Q: The target is a carrier domain-containing protein from unclassified Candidatus Omnitrophota: MDKRERILKVIYEGIDDYNLDLPETEHIHKALDTVLFDTIDGILDSVGFLTLSTAIEKRIAAEFCQAFALFTPDIFSREDKPLRTVGSLVGYLEGKL

The starting design is a 63-residue minibinder: SKREERKLEFLLPVINGKIRHVERFLRDFPDDEEVAESKFLLAFFKDIRAKIRRRLRRVRAAQ

Predicted structure:
């Protein structure tokens, strides 16, 4: 399995963890264009924001055997919004892992 | 709800840990080039914590 596929698997598993305890109307859809971390277009409130990011970070650590934080100081200076969607997150993580 | 209360109580140590990590960086490396961005990140995490604390107070008051 190539690196991009491993990253996508981790993100989808994190989404599955997030969805597990929620009614279907609150589920995050698993697709590349799915919005994850965006203050304008996203559906996550503060609890959801932290819940999802924690689930993804945990699975990244397990898959790649290294601690990783999604929200770092450099993320706020970037115009490309690397954490906004599943697709952009995959590209971002390919460069960092 | 009791499910929401437990979730919020779980998340508080998580966000507190993130806050402590950034605060330690700012204390230990006050002249680092990432200090300004780290202060913004800290404010972002503290805002999340404040919202979690407010929601937790409301959930507990509704018991």
């Amino acid at each position: 399995m190539d690196k991009r596929e491993r990253i996508l698997k981790v993100i989808y598993e994190g989404i599955d963890d997030y969805n597990l305890d929620l009614p279907e109307t609150e589920h995050i859809h698993k697709a590349l264009d799915t919005v994850l971390f965006d203050t304008i277009d996203g559906i996550l409130d503060s609890v959801g924001f932290l819940t999802l990011s924690t689930a993804i970070e945990k699975r990244i650590a397990a898959e790649f055997c290294q601690a990783f934080a999604l929200f770092t100081p450099d993320i706020f200076s970037r115009e490309d919004k690397p954490l906004r969607t599943v697709g952009s997150l995959v590209g971002y993580l390919e460069g960092k892992l | 709800s009791k499910r929401e209360e437990r979730k919020l109580e779980f998340l508080l140590p998580v966000i507190n840990g993130k806050i402590r990590h950034v605060e330690r960086f700012l204390r230990d490396f006050p002249d680092d080039e990432e200090v300004a961005e780290s202060k913004f990140l800290l404010a972002f995490f503290k805002d999340i914590r404040a919202k979690i604390r407010r929601r937790l107070r409301r959930v507990r008051a509704a018991q």

Where do they meet?

A: Two binder helices cover a hydrophobic patch formed by the target's Val47, Phe49, Leu50, Phe71, Pro73 and Phe76, with its Asp45, Glu57 and Ser77 offering polar contacts. All structures and outcomes here are computed predictions, untested by experiment.

Q: What does I15K do?

A: The modelled interaction gets much weaker. Ile15, in the binder's first helix, rests against target Leu50, and the lysine mutant cannot be placed reliably. Burying a charge beside that leucine is probably costly.

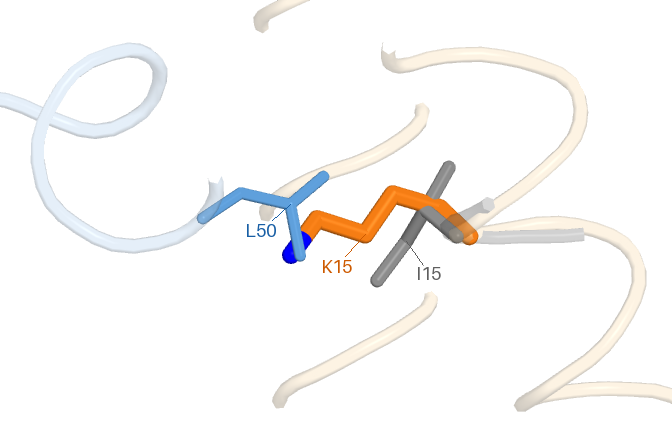
I15K overlaid on the earlier pose near target Leu50, with the old side chain gray, the new one orange and target residues blue. Only one of the repeated predictions is pictured each time, with dashes for its possible hydrogen bonds; some don't hold up in repeat predictions, and the text doesn't count them.

Q: And V14W, next door?

A: This mutant is expected to be a much weaker binder. Val14 also touches target Leu50, and with tryptophan no dependable arrangement emerges. The large ring may not fit.

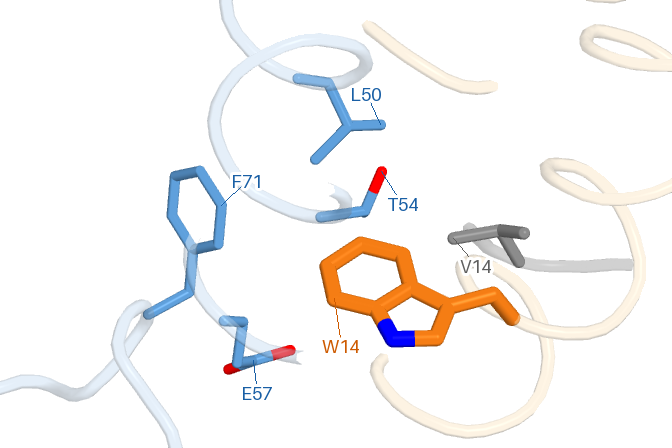
V14W with target Leu50, Thr54, Glu57 and Phe71.

Q: How about I15Y?

A: The modelled interaction weakens. Tyrosine only grazes target Leu50, Ser53, Thr54 and Phe71, and the binder shifts, taking its Val14 and Lys18 off Leu50. Position 15 seems to suit a compact hydrophobic side chain.

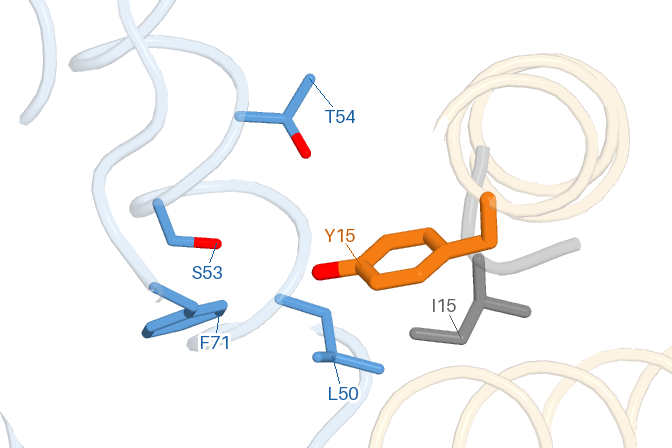
I15Y with target Leu50, Ser53, Thr54 and Phe71.

Q: What about F45Y+I48V+K51L, in the second helix?

A: A much weaker binder is expected. Phe45 originally meets target Phe71, while Lys51 and, faintly, Ile48 meet target Ser46. The mutant has no trustworthy placement, and the three effects cannot be separated.

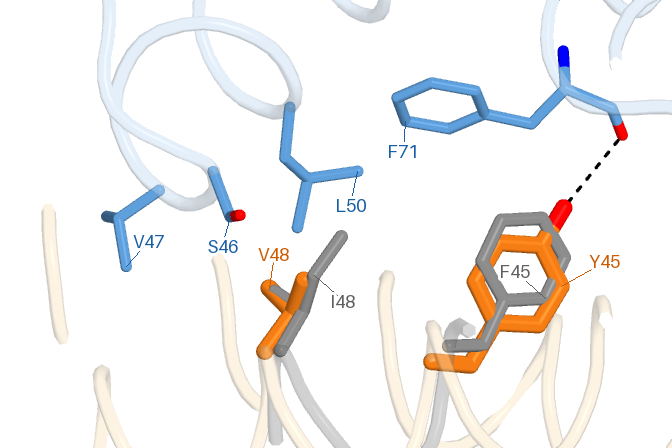
I48V and F45Y with target Ser46, Val47, Leu50 and Phe71.

Q: What happens with L8K+E37D+S38D?

A: The modelled interaction becomes far weaker, with no clear binding mode. Beforehand, Leu8 brushes target Val47, Ser38 brushes target Pro73, and Glu37 touches that proline and hydrogen-bonds to target Ser77. Two aspartates near target Asp74 might be repelled, though L8K could also matter.

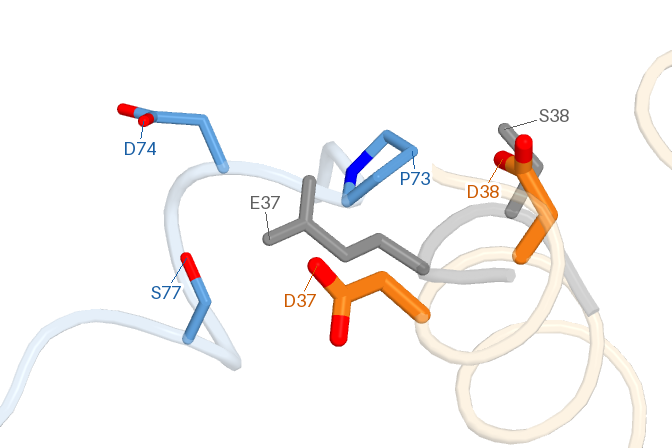
E37D and S38D with target Pro73, Asp74 and Ser77.

Q: And E37N alone?

A: The modelled interaction becomes far stronger, and this mutant replaces the start as the working design. Asn37 gives up the hydrogen bond to target Ser77, keeps Pro73 and adds Asp74. A neutral amide plausibly sits better beside that acid than glutamate does.

Elsewhere, binder Arg3 gains a salt bridge to target Asp21, Phe10 reaches target Thr54, and Phe44 reaches target Phe37. Meanwhile, Val14 leaves target Leu50, and Leu41 leaves target Thr72 and Pro73.

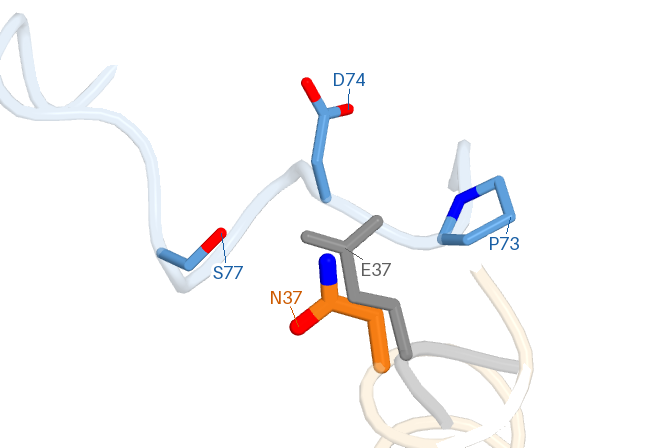
E37N with target Pro73, Asp74 and Ser77.

Q: What does F44Y do on top of that?

A: Predicted binding is essentially unchanged, so the edit is not kept. Either ring lies against target Phe37, Phe71 and Phe76, suggesting that the hydroxyl is tolerated. Binder Lys51 loses its contact with target Val47.

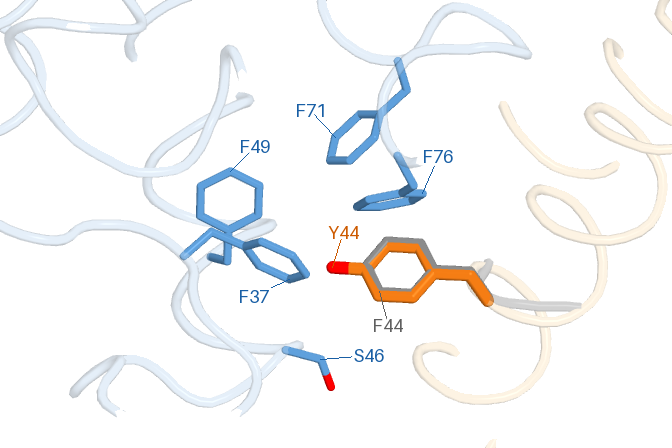
F44Y with target Phe37, Ser46, Phe49, Phe71 and Phe76.

Q: How does L11A+I48V+R55A fare?

A: It is expected to be a far weaker binder, and its position on the target is uncertain. In the working design, Leu11 and Ile48 cover target Leu50, while Arg55 pairs with target Asp45 and touches Val47. Shortening all three probably sacrifices both hydrophobic cover and a salt bridge.

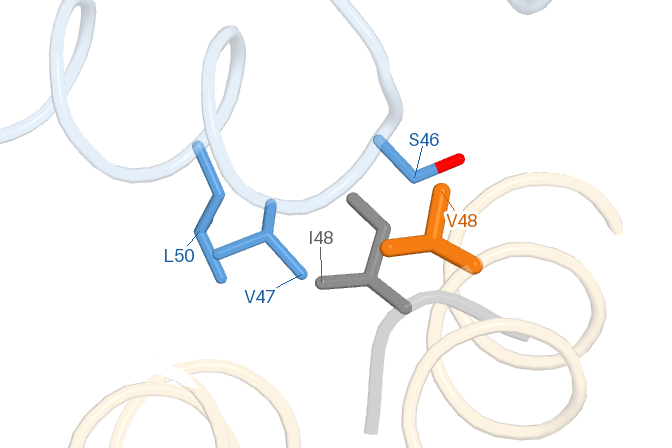
I48V with target Ser46, Val47 and Leu50.

Q: And E34A+F45A+I48V?

A: Here the modelled interaction gets weaker. Ala34 loses the glutamate's contact with target Pro73, and binder Phe40 comes off target Phe76. Ala45 still reaches target Phe71, and Val48 adds target Val47. A methyl group likely covers less than a ring, but no single edit can be blamed.

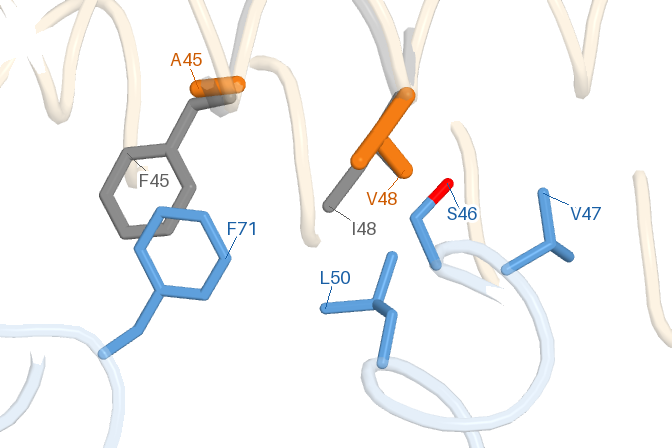
I48V and F45A with target Ser46, Val47, Leu50 and Phe71.

Q: What comes of R3K+F29H+N37E?

A: A weaker binder is expected. Lys3 preserves the salt bridge to target Asp21, and binder loop position 29 makes no lasting contact either way. Glu37 loses target Asp74, binder Glu34 sits close to that like charge, and Phe44 loses target Phe37 and Phe71. This fits a preference for neutral Asn37, although the other edits may contribute.

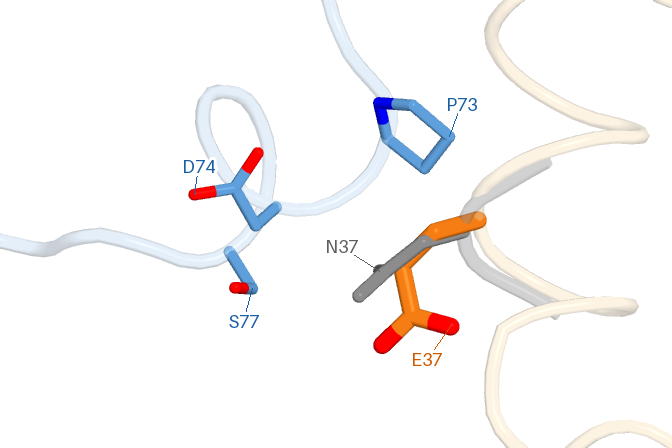
N37E with target Pro73, Asp74 and Ser77.

Q: What about K18Y+F45I+R55I?

A: The modelled interaction weakens sharply, leaving no convincing complex. The edits remove the charges that pair Lys18 with target Glu57 and Arg55 with target Asp45, along with the ring facing target Phe71. Any of these losses could matter.

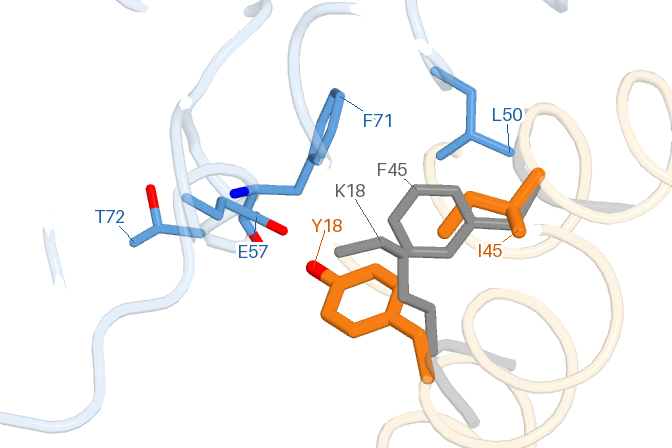
K18Y and F45I overlaid on the earlier pose, with target Leu50, Glu57, Phe71 and Thr72.

Q: And I52K?

A: This mutant is expected to be a much weaker binder. Ile52, in the second helix, sits against target Val47, and with lysine the binder finds no reliable position. As at position 15, a charge seems ill suited to a hydrophobic partner.

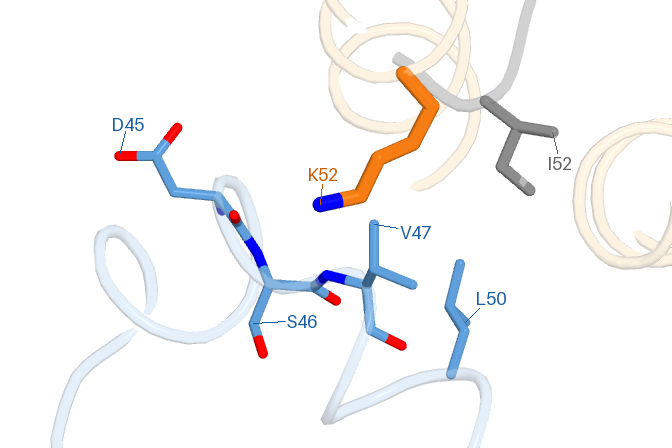
I52K with target Asp45, Ser46, Val47 and Leu50.

Q: What does K51R do?

A: It makes the modelled interaction weaker. Arginine keeps lysine's hydrogen bond to target Ser46 but loses Val47, and binder Phe10 leaves target Thr54. Since the charge is the same, side-chain shape may be responsible.

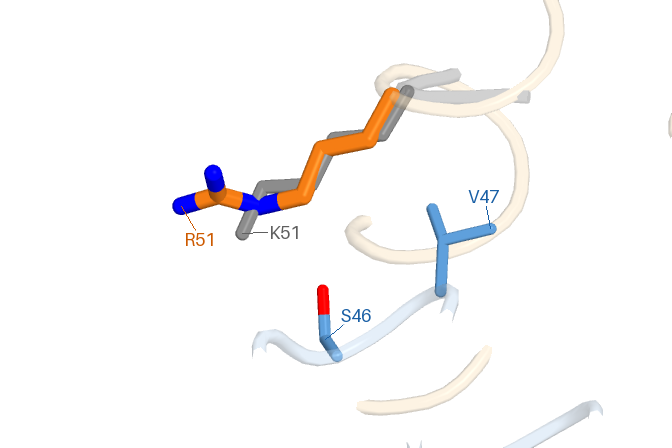
K51R with target Ser46 and Val47.

Q: How does K7H+F44Y+I48V fare?

A: It is expected to be a stronger binder and becomes the working design. In the first helix, His7 trades lysine's salt bridge with target Asp21 for packing and a hydrogen bond with target Thr51. Tyr44 keeps its aromatic partners and adds target Ser46, which Val48 releases while staying on target Leu50. Binder Lys51 loses target Val47.

F44Y alone makes little difference, so the new histidine contact is a plausible explanation, but neither K7H nor I48V appears on its own.

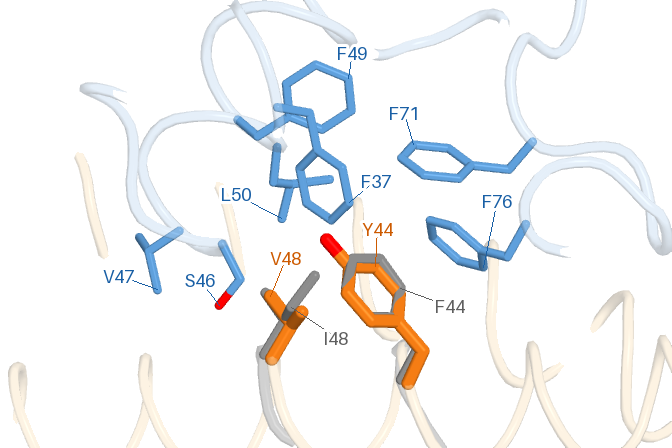
F44Y and I48V with target Phe37, Ser46, Leu50, Phe71 and Phe76.

Q: What happens with N37D+F40I+F45V?

A: The modelled interaction gets much weaker. Ile40 lacks the phenylalanine's hold on target Phe76, though Val45 still touches target Phe71. Asp37 hydrogen-bonds to target Ser77 but leaves Asp74. The added negative charge, the two missing rings or both may be at fault.

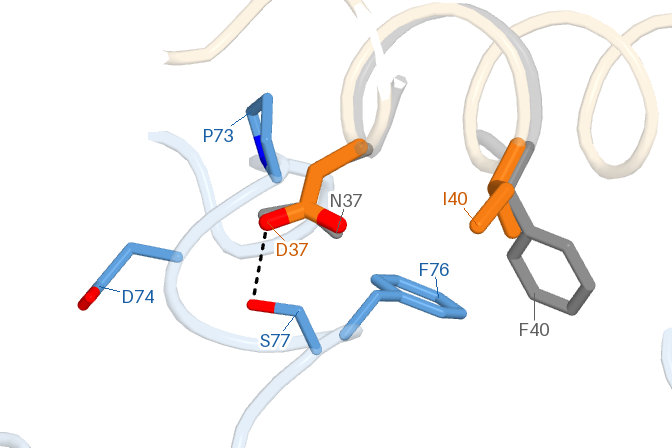
N37D and F40I with target Pro73, Asp74, Phe76 and Ser77.

Q: And Y44D?

A: A far weaker binder is expected. Tyr44 spans target Phe37, Ser46, Phe71 and Phe76, whereas aspartate only skims Phe76. Binder Phe40 and Val48 lose their contacts too. A small, charged group is presumably a poor match for this aromatic cluster.

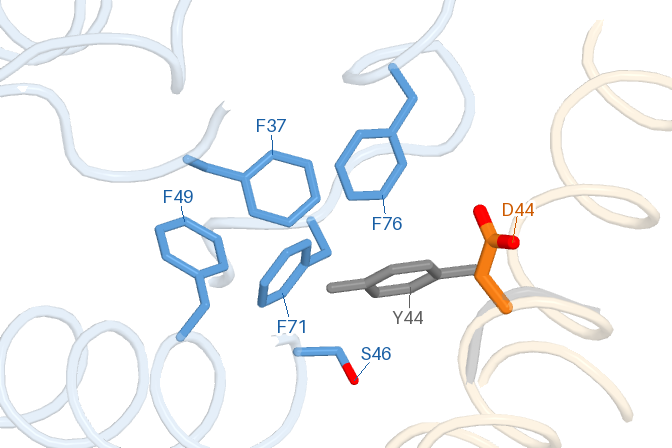
Y44D with target Phe37, Ser46, Phe49, Phe71 and Phe76.

Q: How about F40Y?

A: The modelled interaction stays about the same, and the working design keeps Phe40. Both rings lean on target Phe76, so the hydroxyl appears to add little.

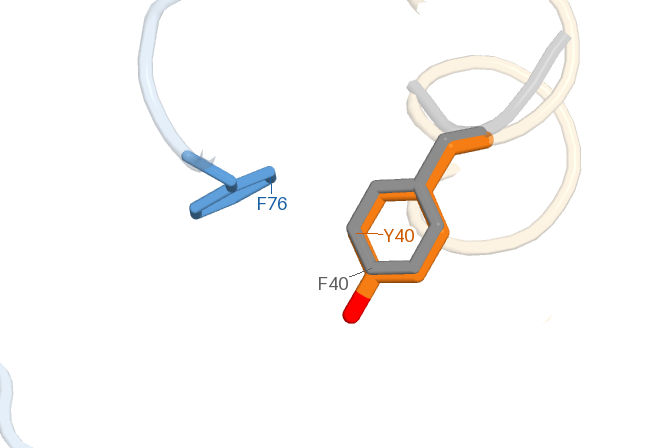
F40Y with target Phe76.

Q: What does Y44L do?

A: The modelled interaction becomes much weaker. Of tyrosine's partners, leucine retains only target Phe76. Being hydrophobic seems insufficient here, and spanning the cluster probably takes the reach and flat face of a ring.

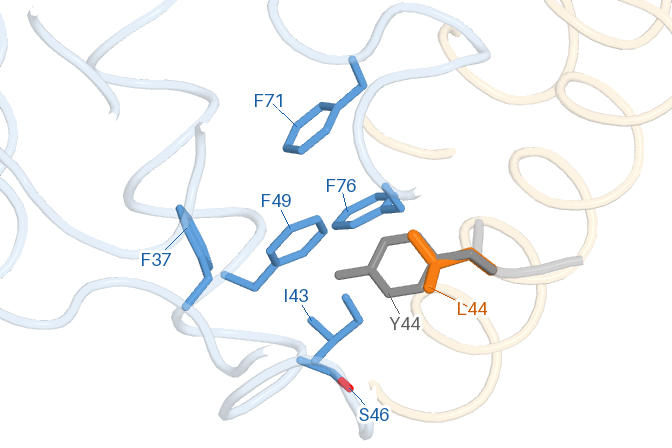
Y44L with target Phe37, Ile43, Ser46, Phe49, Phe71 and Phe76.

Q: Which design comes out best overall?

A: The one carrying K7H+E37N+F44Y+I48V. It has a confidently predicted interface and is expected to be a much stronger binder than the start.

Its sequence is: SKREERHLEFLLPVINGKIRHVERFLRDFPDDEEVANSKFLLAYFKDVRAKIRRRLRRVRAAQ

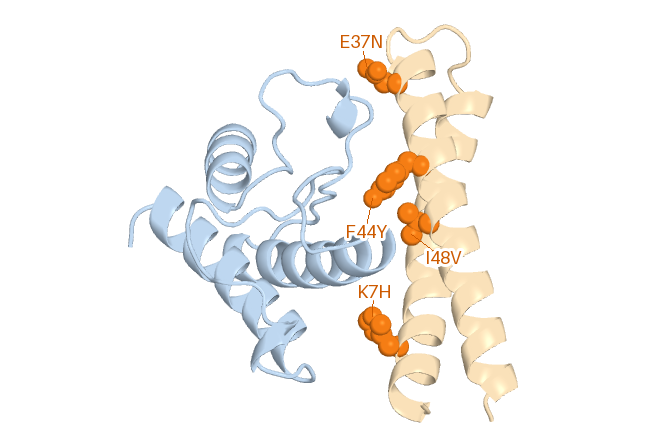
The final complex, with the target pale blue, the binder pale orange and the side chains of K7H+E37N+F44Y+I48V as orange spheres.

Q: What does this target want from a binder?

A: The predictions favor an aromatic ring at binder position 44, facing target Phe37, Phe71 and Phe76. Phenylalanine and tyrosine serve about equally there and at position 40. Binder Leu41 and Phe45 complete that surface, though neither is probed alone.

They also favor compact hydrophobic side chains along the target's Val47, Leu50 and Thr54, supplied by binder positions 11, 14, 15, 48 and 52. Among polar contacts, the clearest predicted gain is neutral Asn37 beside target Asp74. The best design also pairs His7 with target Thr51 and Lys51 with target Ser46, and has salt bridges from Arg3, Lys18 and Arg55 to target Asp21, Glu57 and Asp45, whose separate worth is unresolved.

The predictions argue against lysine at binder positions 15 or 52, bulky rings at 14 or 15, an acid at 37, aspartate or leucine at 44, and arginine at 51.